Reshaping a minibinder against a fungal enoyl-CoA hydratase

The surface covered by this binder is the edge of a beta strand and the helices flanking it, on an enoyl-CoA hydratase from Leotiomyceta. The 66-residue starting minibinder laid its first strand along that edge and rested a helix beside it. Every structure and outcome here was computed, not measured, and real binding may differ.

Target: MGHYDGALFGTNPPFNESYTEELFTKNRAIVGMLKSLPTILIADINGQATGSGNEFLVQCDMAFSGPNTILGAPEVAVGGVHGNGGIQHLVRLIGIQRTAEYMLTSSGIDALTAAEIGWVNRMYRSEVKLRRAVDEIAGRIALFPAAGLNGTKAMIREFSAPPSTVEADIATIFRLEAGEKAPDAEYLRISKNQSRQFELGVPDNMVEIWE

Starting binder: MSEFSANDRPPLTITIDGDNIVVNIRGVEFLADKEDQDRVYDLLRRIRDGEDIDDLIGESPIRIRR

Backbone model:
Amino acid sequence: MGHYDGALFGTNPPFNESYTEELFTKNRAIVGMLKSLPTILIADINGQATGSGNEFLVQCDMAFSGPNTILGAPEVAVGGVHGNGGIQHLVRLIGIQRTAEYMLTSSGIDALTAAEIGWVNRMYRSEVKLRRAVDEIAGRIALFPAAGLNGTKAMIREFSAPPSTVEADIATIFRLEAGEKAPDAEYLRISKNQSRQFELGVPDNMVEIWE
Amino acid sequence: MSEFSANDRPPLTITIDGDNIVVNIRGVEFLADKEDQDRVYDLLRRIRDGEDIDDLIGESPIRIRR
Repeated sequence: MGHYDGALFGTNPPFNESYTEELFTKNRAIVGMLKSLPTILIADINGQATGSGNEFLVQCDMAFSGPNTILGAPEVAVGGVHGNGGIQHLVRLIGIQRTAEYMLTSSGIDALTAAEIGWVNRMYRSEVKLRRAVDEIAGRIALFPAAGLNGTKAMIREFSAPPSTVEADIATIFRLEAGEKAPDAEYLRISKNQSRQFELGVPDNMVEIWE
Repeated sequence: MSEFSANDRPPLTITIDGDNIVVNIRGVEFLADKEDQDRVYDLLRRIRDGEDIDDLIGESPIRIRR
């Protein structure tokens, strides 16, 4: 399963220019709604969320992990950027220096480390425990009046990245795609190898992938 | 003190399961595989626009959570 491609929940052939632009527009529209949704978004994950999946994850209201989670961003390794507000939200979660480590090395982070540094709220030791905990949290929130919940969310989200910052990410992505790219065959090889490494649970080493 | 209204906007639980996203609303699961981003977008857009959750649940396929 490919977890780092440019599609937020779909197929990944980033070589077709019109298909790629369509995917980025859909991904932007999806993540652009999250901070103002009139409900609380709780992510749970016990697998891989890289690239657009991580962009989505870090813009939920809260996130919880099982033990098998790998997060990360492959974009720099293929000449792109982790966009659509991903970097800006990650900096707010874990700080500038840790964000730089993972974003500039394309390294994956394991579940325990992600929880320890605040990339996700907490790790649970099994998928069953994860699901039970998330269901209990959602059930507790569901007891509370919607007006107070949405008001509190809006106050928290004052510290999210502003929309103008997300638009600047898109402009940067298009400039990089227009002026700097790996050859199509090389991009496919790198994308395929990184997805395979994430699927097999092998630690990500982008130097080996480039070879 | 005014009467509290019941929460008619229950939380969304979003499970990332490989290439798939499962959106859970009040126990009803909506599966969107990686080829079906439009389904996720439409669901979120309708929630943003204030559509009644009961209507959304009644129109969508129901999948038993594992």

The target's strand runs from I40 to I45, with V134, A138, I141 and A142 on one side and I30, M33, F56 and L57 on the other. All replacements were in the binder. Each mutant was built on and compared with the incumbent, the best design up to then.

1. T13→I/I21→L/K34→R. Binder T13 had rested on target V134, while I21 touched target F9 and K34 met F9 and G10. The modelled interaction got stronger, and this mutant became the incumbent. I13 reached target A138 as well as V134, whereas L21 had no consistent contact and R34 only grazed target M1. A larger, nonpolar side chain plausibly suited that greasy helix face, though the three replacements were not separated.

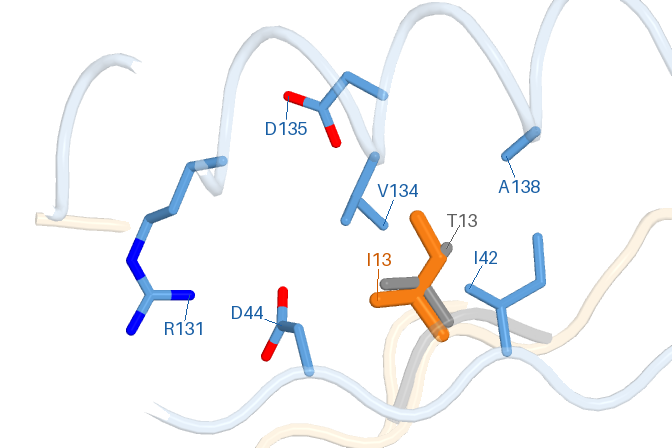
T13→I near target V134 and A138, with the old side chain gray, the new one orange and target residues blue. Only one of the repeated predictions is pictured each time, with dashes for its possible hydrogen bonds; only those that persist from model to model count as bonds in the text.

2. L12→I/V23→I. Binder L12 had lain against target T39 and L41, its backbone hydrogen-bonded to I40 and I42; V23 had no regular partner. The pair came out ahead in the prediction and was carried forward. The contacts were unchanged, so they do not explain why. Isoleucine's preference for strands may have helped at position 12, or the extra bulk at 23 may have improved the binder's own packing.

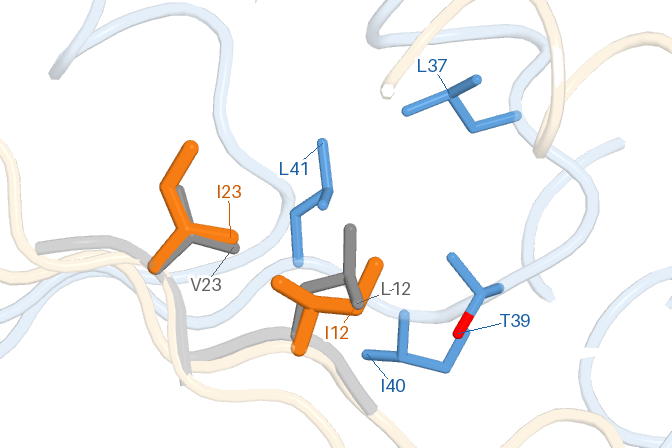
L12→I and V23→I, with target L37, T39, I40 and L41.

3. P11→D/R48→V. The ring of binder P11 had nestled among target I40, A138, I141 and A142, and R48 had leaned on target M33 and L37. The result was a large predicted loss. The binder could no longer be placed reliably. Putting a carboxylate in a nonpolar hollow was probably costly, and valine may also have been too short to stand in for arginine.

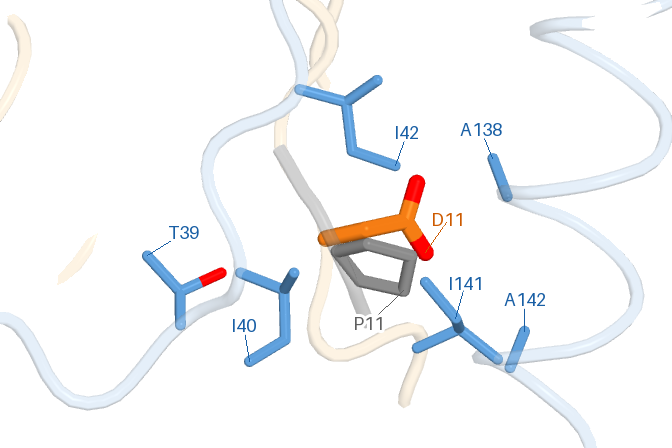
P11→D beside target I40, A138, I141 and A142.

4. N7→L/G18→A/I47→Y. Binder N7 had touched target A142 and hydrogen-bonded to the backbone of F144. G18 had made a backbone bond with target Q48, and I47 sat on target L37. This mutant was predicted to bind far worse. The binder shifted, leaving L7 without a partner and A18 just brushing Q48, while Y47 stayed on L37. Leucine cannot make asparagine's side-chain hydrogen bond, but a stiffer turn or the bulky tyrosine could equally have been responsible.

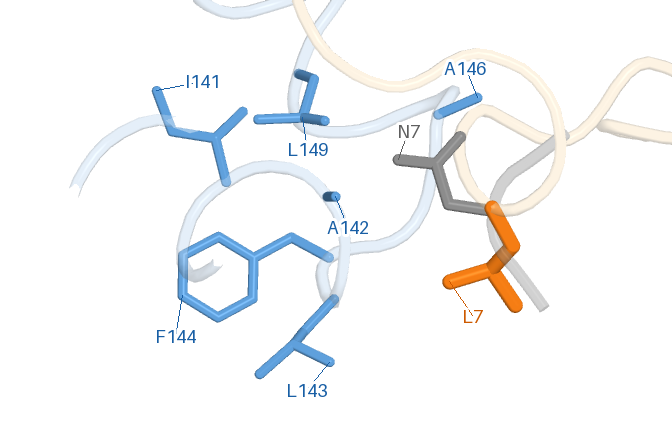
N7→L near target A142, F144 and A146.

5. P11→M/D19→T/R34→G. Binder P11 had filled the hollow by target I40 and A142, D19 had no lasting contact, and R34 skimmed target D5 and G6. The modelled interaction got much weaker. M11 touched target I40, I42, A138 and I141 but not A142, and the bonds from binder N7 to target F144 and binder R9 to target T39 disappeared. Proline's rigidity may have been holding this loop in place, although the new glycine could have loosened the binder too.

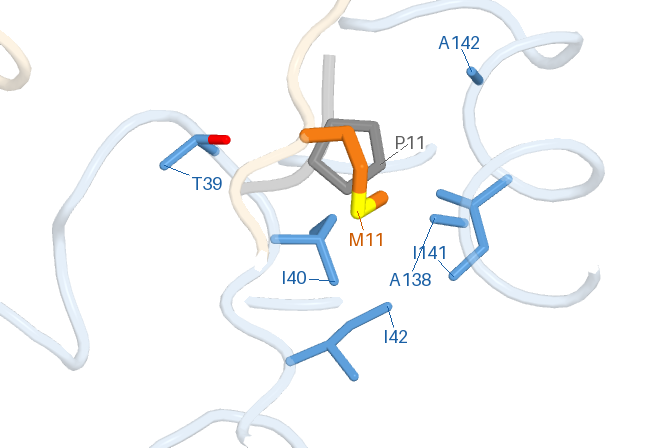
P11→M among target I40, I42, A138, I141 and A142.

6. I12→L/I13→S/T15→N. Binder I12 had covered target T39 and L41, I13 had covered V134 and A138, and T15 was hydrogen-bonded to D44. The mutant came out far behind in the prediction. L12 kept the same partners and N15 added a bond to the D44 backbone, but S13 scarcely reached the target and binder N7 lost its bond to target F144. The extra polar contact apparently could not make up for the lost nonpolar packing.

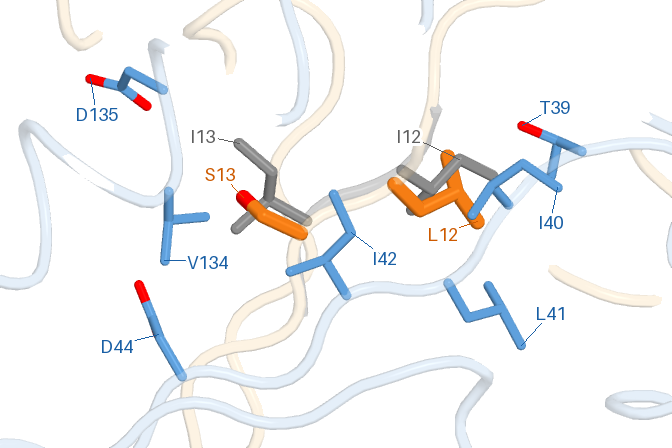
I12→L and I13→S, with target T39, L41, I42 and V134.

7. I12→L/I13→T/R34→K. These restored three starting residues, where binder I12 had met target T39 and L41, I13 met V134 and A138, and R34 grazed D5 and G6. A predicted loss followed. L12 matched the old contacts and K34 had no stable ones, while T13 held V134 but gave up A138. This again suggested that position 13 benefits from isoleucine's reach, without isolating it.

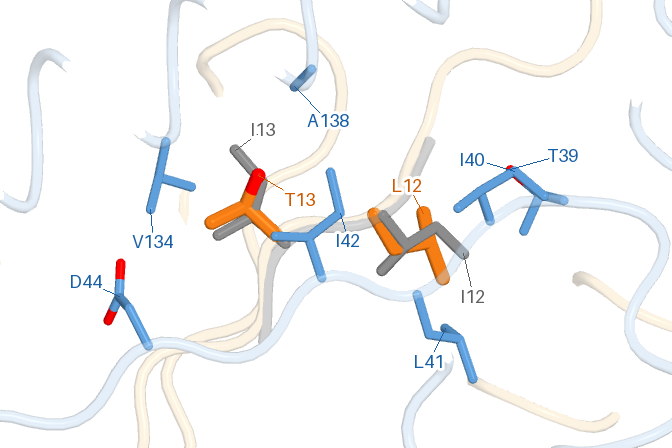
I12→L and I13→T, with target T39, L41, V134 and A138.

8. T15→I/L44→Q. Binder T15 had hydrogen-bonded to target D44, and binder L44 had pressed against target M33. Predicted binding was far worse, with no dependable arrangement of the two chains. Each replacement plausibly mismatched its surroundings, one setting a hydrocarbon beside an acid and the other an amide against methionine.

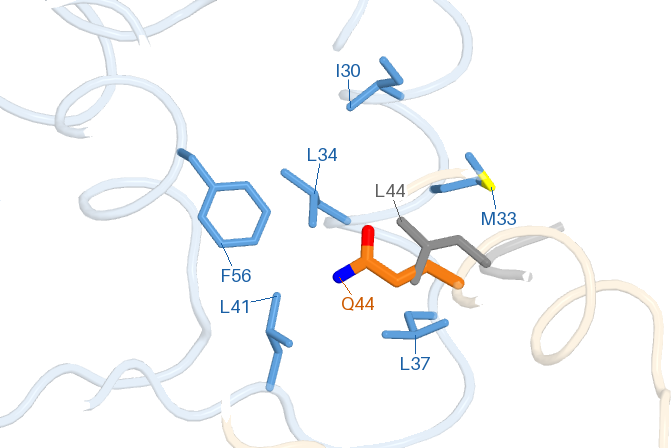
L44→Q near target M33, L34, L37 and L41.

9. D8→L/I14→Q. Binder D8 had no regular contact, while I14 paired its backbone with target I42 and D44 and set its side chain on F56. The modelled interaction weakened sharply, and the binder found no convincing position. Position 14 is the likelier cause, since glutamine's amide would find little to bond with against an aromatic ring, but the loop replacement may have contributed.

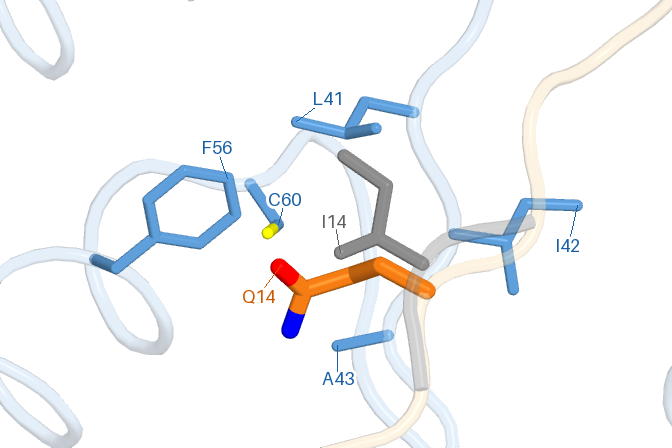
I14→Q beside target L41, I42, F56 and C60.

10. N7→F/I16→M/L44→N. Binder N7 had met target A142 and F144. I16 had bonded to the target D44 backbone and touched I45, A49 and L57, and L44 lay on target M33. This was a large predicted loss, leaving the placement too uncertain to read contacts from. A polar residue at binder position 44 had again accompanied a steep drop, which hinted that M33 needs a nonpolar neighbour.

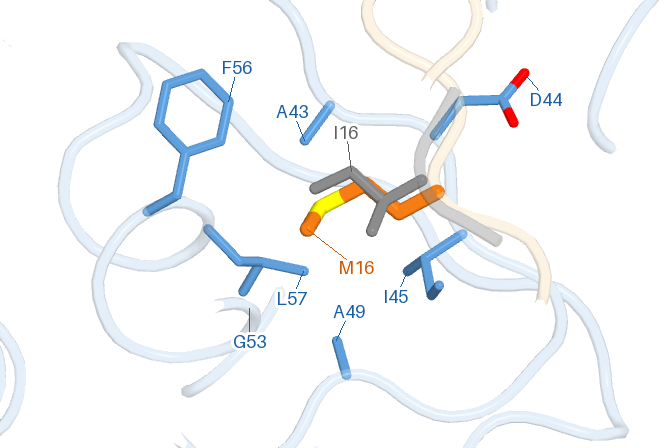
I16→M near target D44, I45, A49 and L57.

11. T15→S/I47→V. Binder T15 had been hydrogen-bonded to target D44, and I47 had touched target L37. With both shortened, the mutant was predicted to bind better and took over as incumbent. S15 still touched D44 without the bond, and V47 lost hold of L37. The binder shifted, bringing P11 onto target I42 and I14 onto target L57, while N7 lost its bond to target F144 and I16 let go of target D44 and I45. Smaller side chains may have let the middle of the strand seat more snugly.

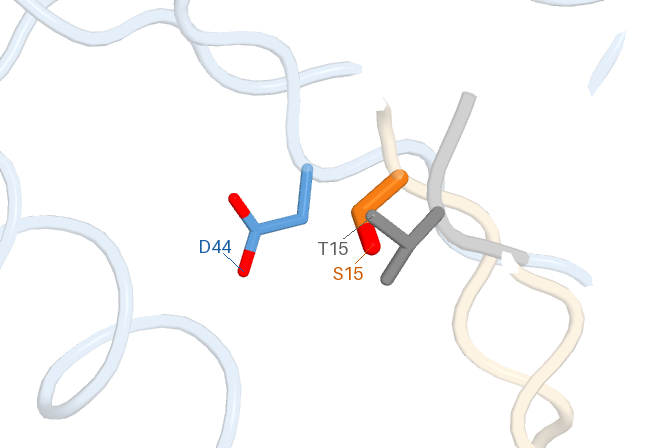
T15→S next to target D44.

12. I14→E/R48→Q. Binder I14 had packed against target F56 and L57 while pairing with the target strand, and R48 had spanned target M33, L37 and P38. The prediction put this mutant far behind. In a shifted complex, E14 lost its packing and backbone bonds and lay near the like charge of target D44. Q48 kept L37 and P38 but not M33. Like glutamine before it, glutamate seemed a poor match for the nonpolar site at position 14.

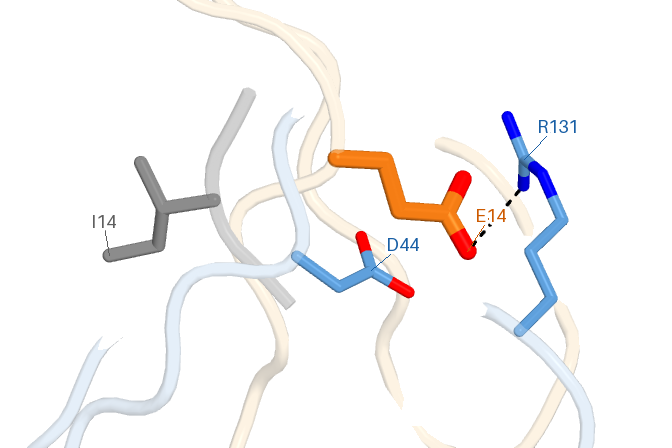
I14→E with target D44 and R131, the old binder laid onto the new pose.

13. I12→E/I13→L. Binder I12 had rested on target T39 and L41, and I13 on V134 and A138. The modelled interaction became much weaker, and no trustworthy complex emerged. A charge against L41 is the more obvious suspect, though leucine's different branching may also have fitted poorly at position 13.

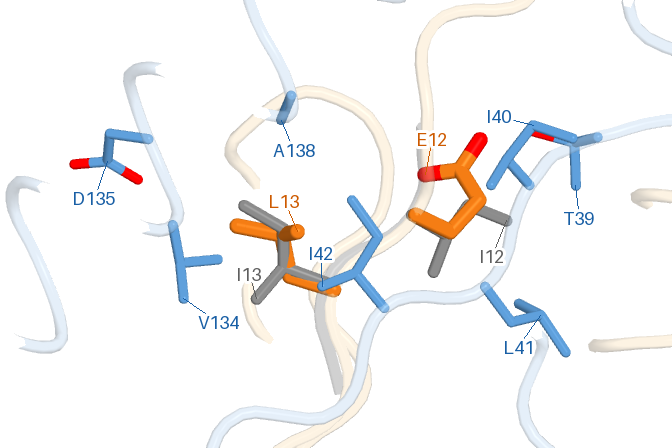
I12→E and I13→L, with target T39, L41, V134 and A138.

14. P11→A/E35→Y. Binder P11 had contacted target I40, I42, A138, I141 and A142, while E35 had no persistent partner. The mutant came out behind in the prediction. A11 kept all but A142, and Y35 only brushed target N12. Alanine, like methionine, missed A142 and lacked a ring to restrain the backbone, so proline's shape probably mattered beyond its being nonpolar.

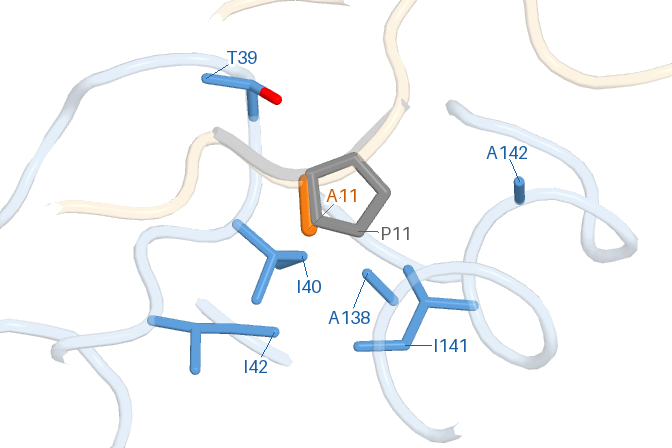
P11→A among target I40, I42, A138, I141 and A142.

15. R9→M/I12→Y. Binder R9 had touched target P38 and bonded through its backbone to T39, and I12 had lain on T39 and L41. A large predicted loss resulted. Both new residues kept the old contacts, with M9 adding packing on T39 and Y12 reaching target L37. However, the binder moved, pulling I14 off target L57 and S15 off target D44. The tyrosine ring may have been too big to let the rest of the strand settle.

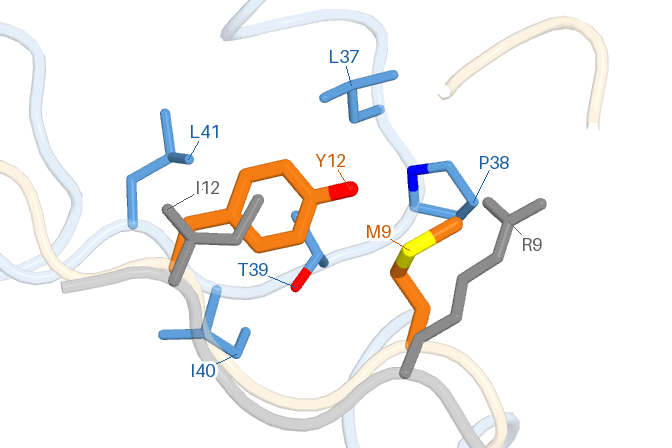
I12→Y and R9→M, with target L37, P38, T39 and L41.

16. L21→M/R34→Y/Y41→H. By now binder L21 was touching target M1 and F56, R34 was grazing target H3, and Y41 covered target A29, I30 and M33. Predicted binding was about the same, and the incumbent stayed. M21 kept both partners, Y34 skimmed the target's N-terminus, and H41 held only I30. Binder S15 gained hydrogen bonds to target D44 and R131, and I16 regained its backbone bond to D44, while I14 left target L57. These gains and losses may have cancelled.

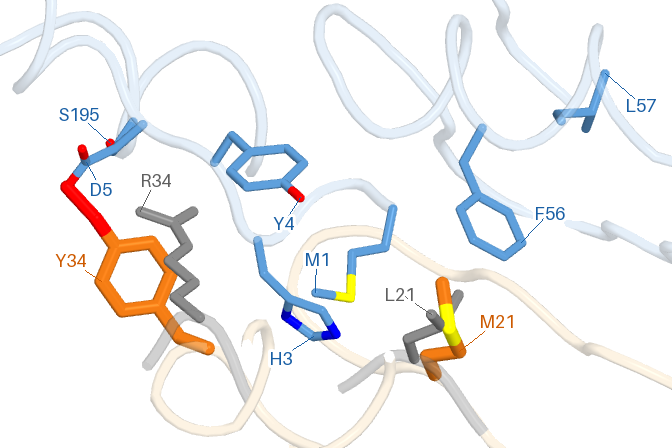
R34→Y and L21→M, with target M1, H3, Y4, D5 and F56.

17. E35→R/R45→T. Binder E35 had no steady partner, and R45 only just reached target M33. The modelled interaction was essentially unchanged, so the mutant was not adopted. R35 found no partner either, and T45 grazed M33 as before. Both positions probably lay too far toward the rim for their charges to matter much.

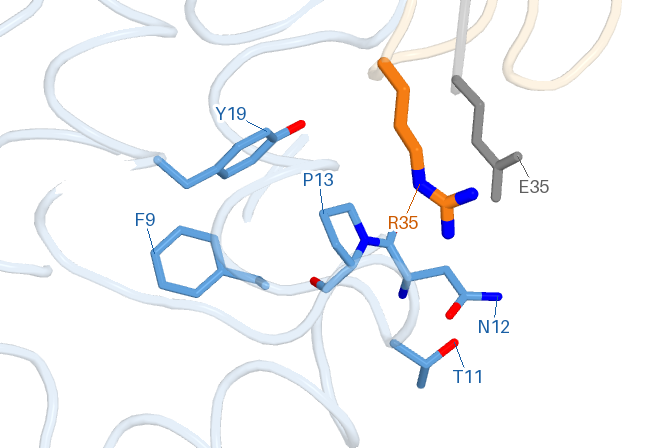
E35→R, with target F9, T11, N12 and P13.

18. I12→A/I13→K/D19→G. Binder I12 had packed against target T39 and L41, I13 against V134 and A138, and D19 had flanked the target's N-terminus. This mutant was predicted to bind far worse. A12 retained only its backbone bonds, K13 traded A138 for a salt bridge with target D135, and G19 remained marginal. The binder shifted, and its I14 and I16 both left target L57. The salt bridge apparently could not repay the lost nonpolar contact.

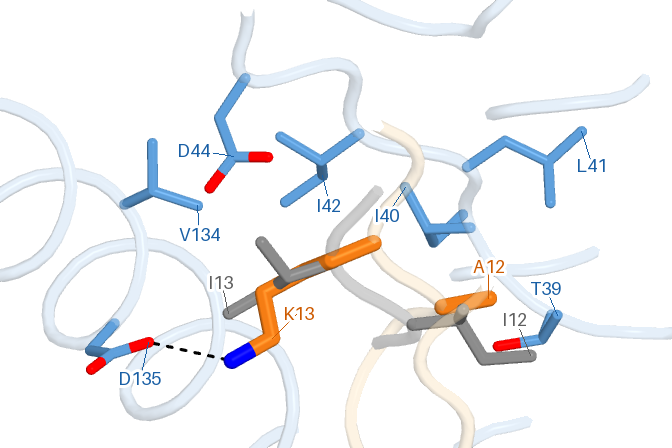
I12→A and I13→K, with target T39, L41, V134 and D135.

The best design was mutant 11, carrying L12→I/T13→I/T15→S/I21→L/V23→I/K34→R/I47→V. It was predicted to bind far better than the starting design, with a confidently modelled interface.

Final binder: MSEFSANDRPPIIISIDGDNLVINIRGVEFLADREDQDRVYDLLRRVRDGEDIDDLIGESPIRIRR

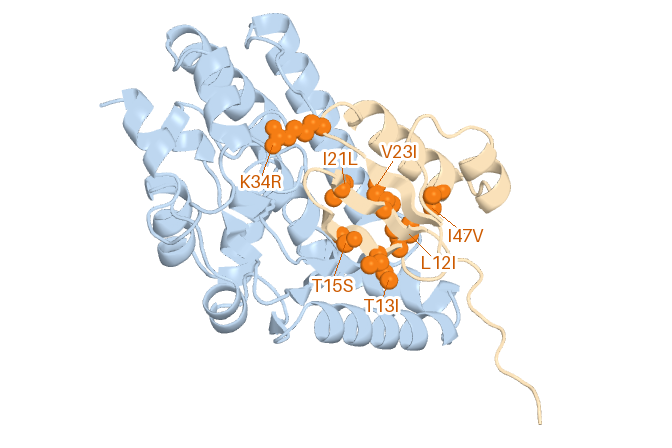
The final complex, with the target pale blue, the binder pale orange and side chains that differ from the start as orange spheres.

For this target, the predictions favor a binder strand that pairs with the backbone of target I40, I42 and D44 and packs nonpolar side chains to both sides. The preferred core was a proline at binder position 11 in the hollow by target I40, I141 and A142, then isoleucines at 12 against L41, at 13 against V134 and A138, and at 14 against F56 and L57. A small serine at 15 sat well beside target D44, with binder I16 and L21 extending the nonpolar cover.

On the binder's helix, the predictions favor a nonpolar residue such as L44 on target M33 and the long R48 across M33, L37 and P38. Binder D38 kept a salt bridge to target K26, and positions 35, 41 and 45 seemed more tolerant. The things to avoid appear to be polar or charged side chains at binder positions 11 to 14 and 44, any loss of the proline, and a very large or very small residue at 12. Because every mutant combined replacements, these preferences remain inferences from the pattern.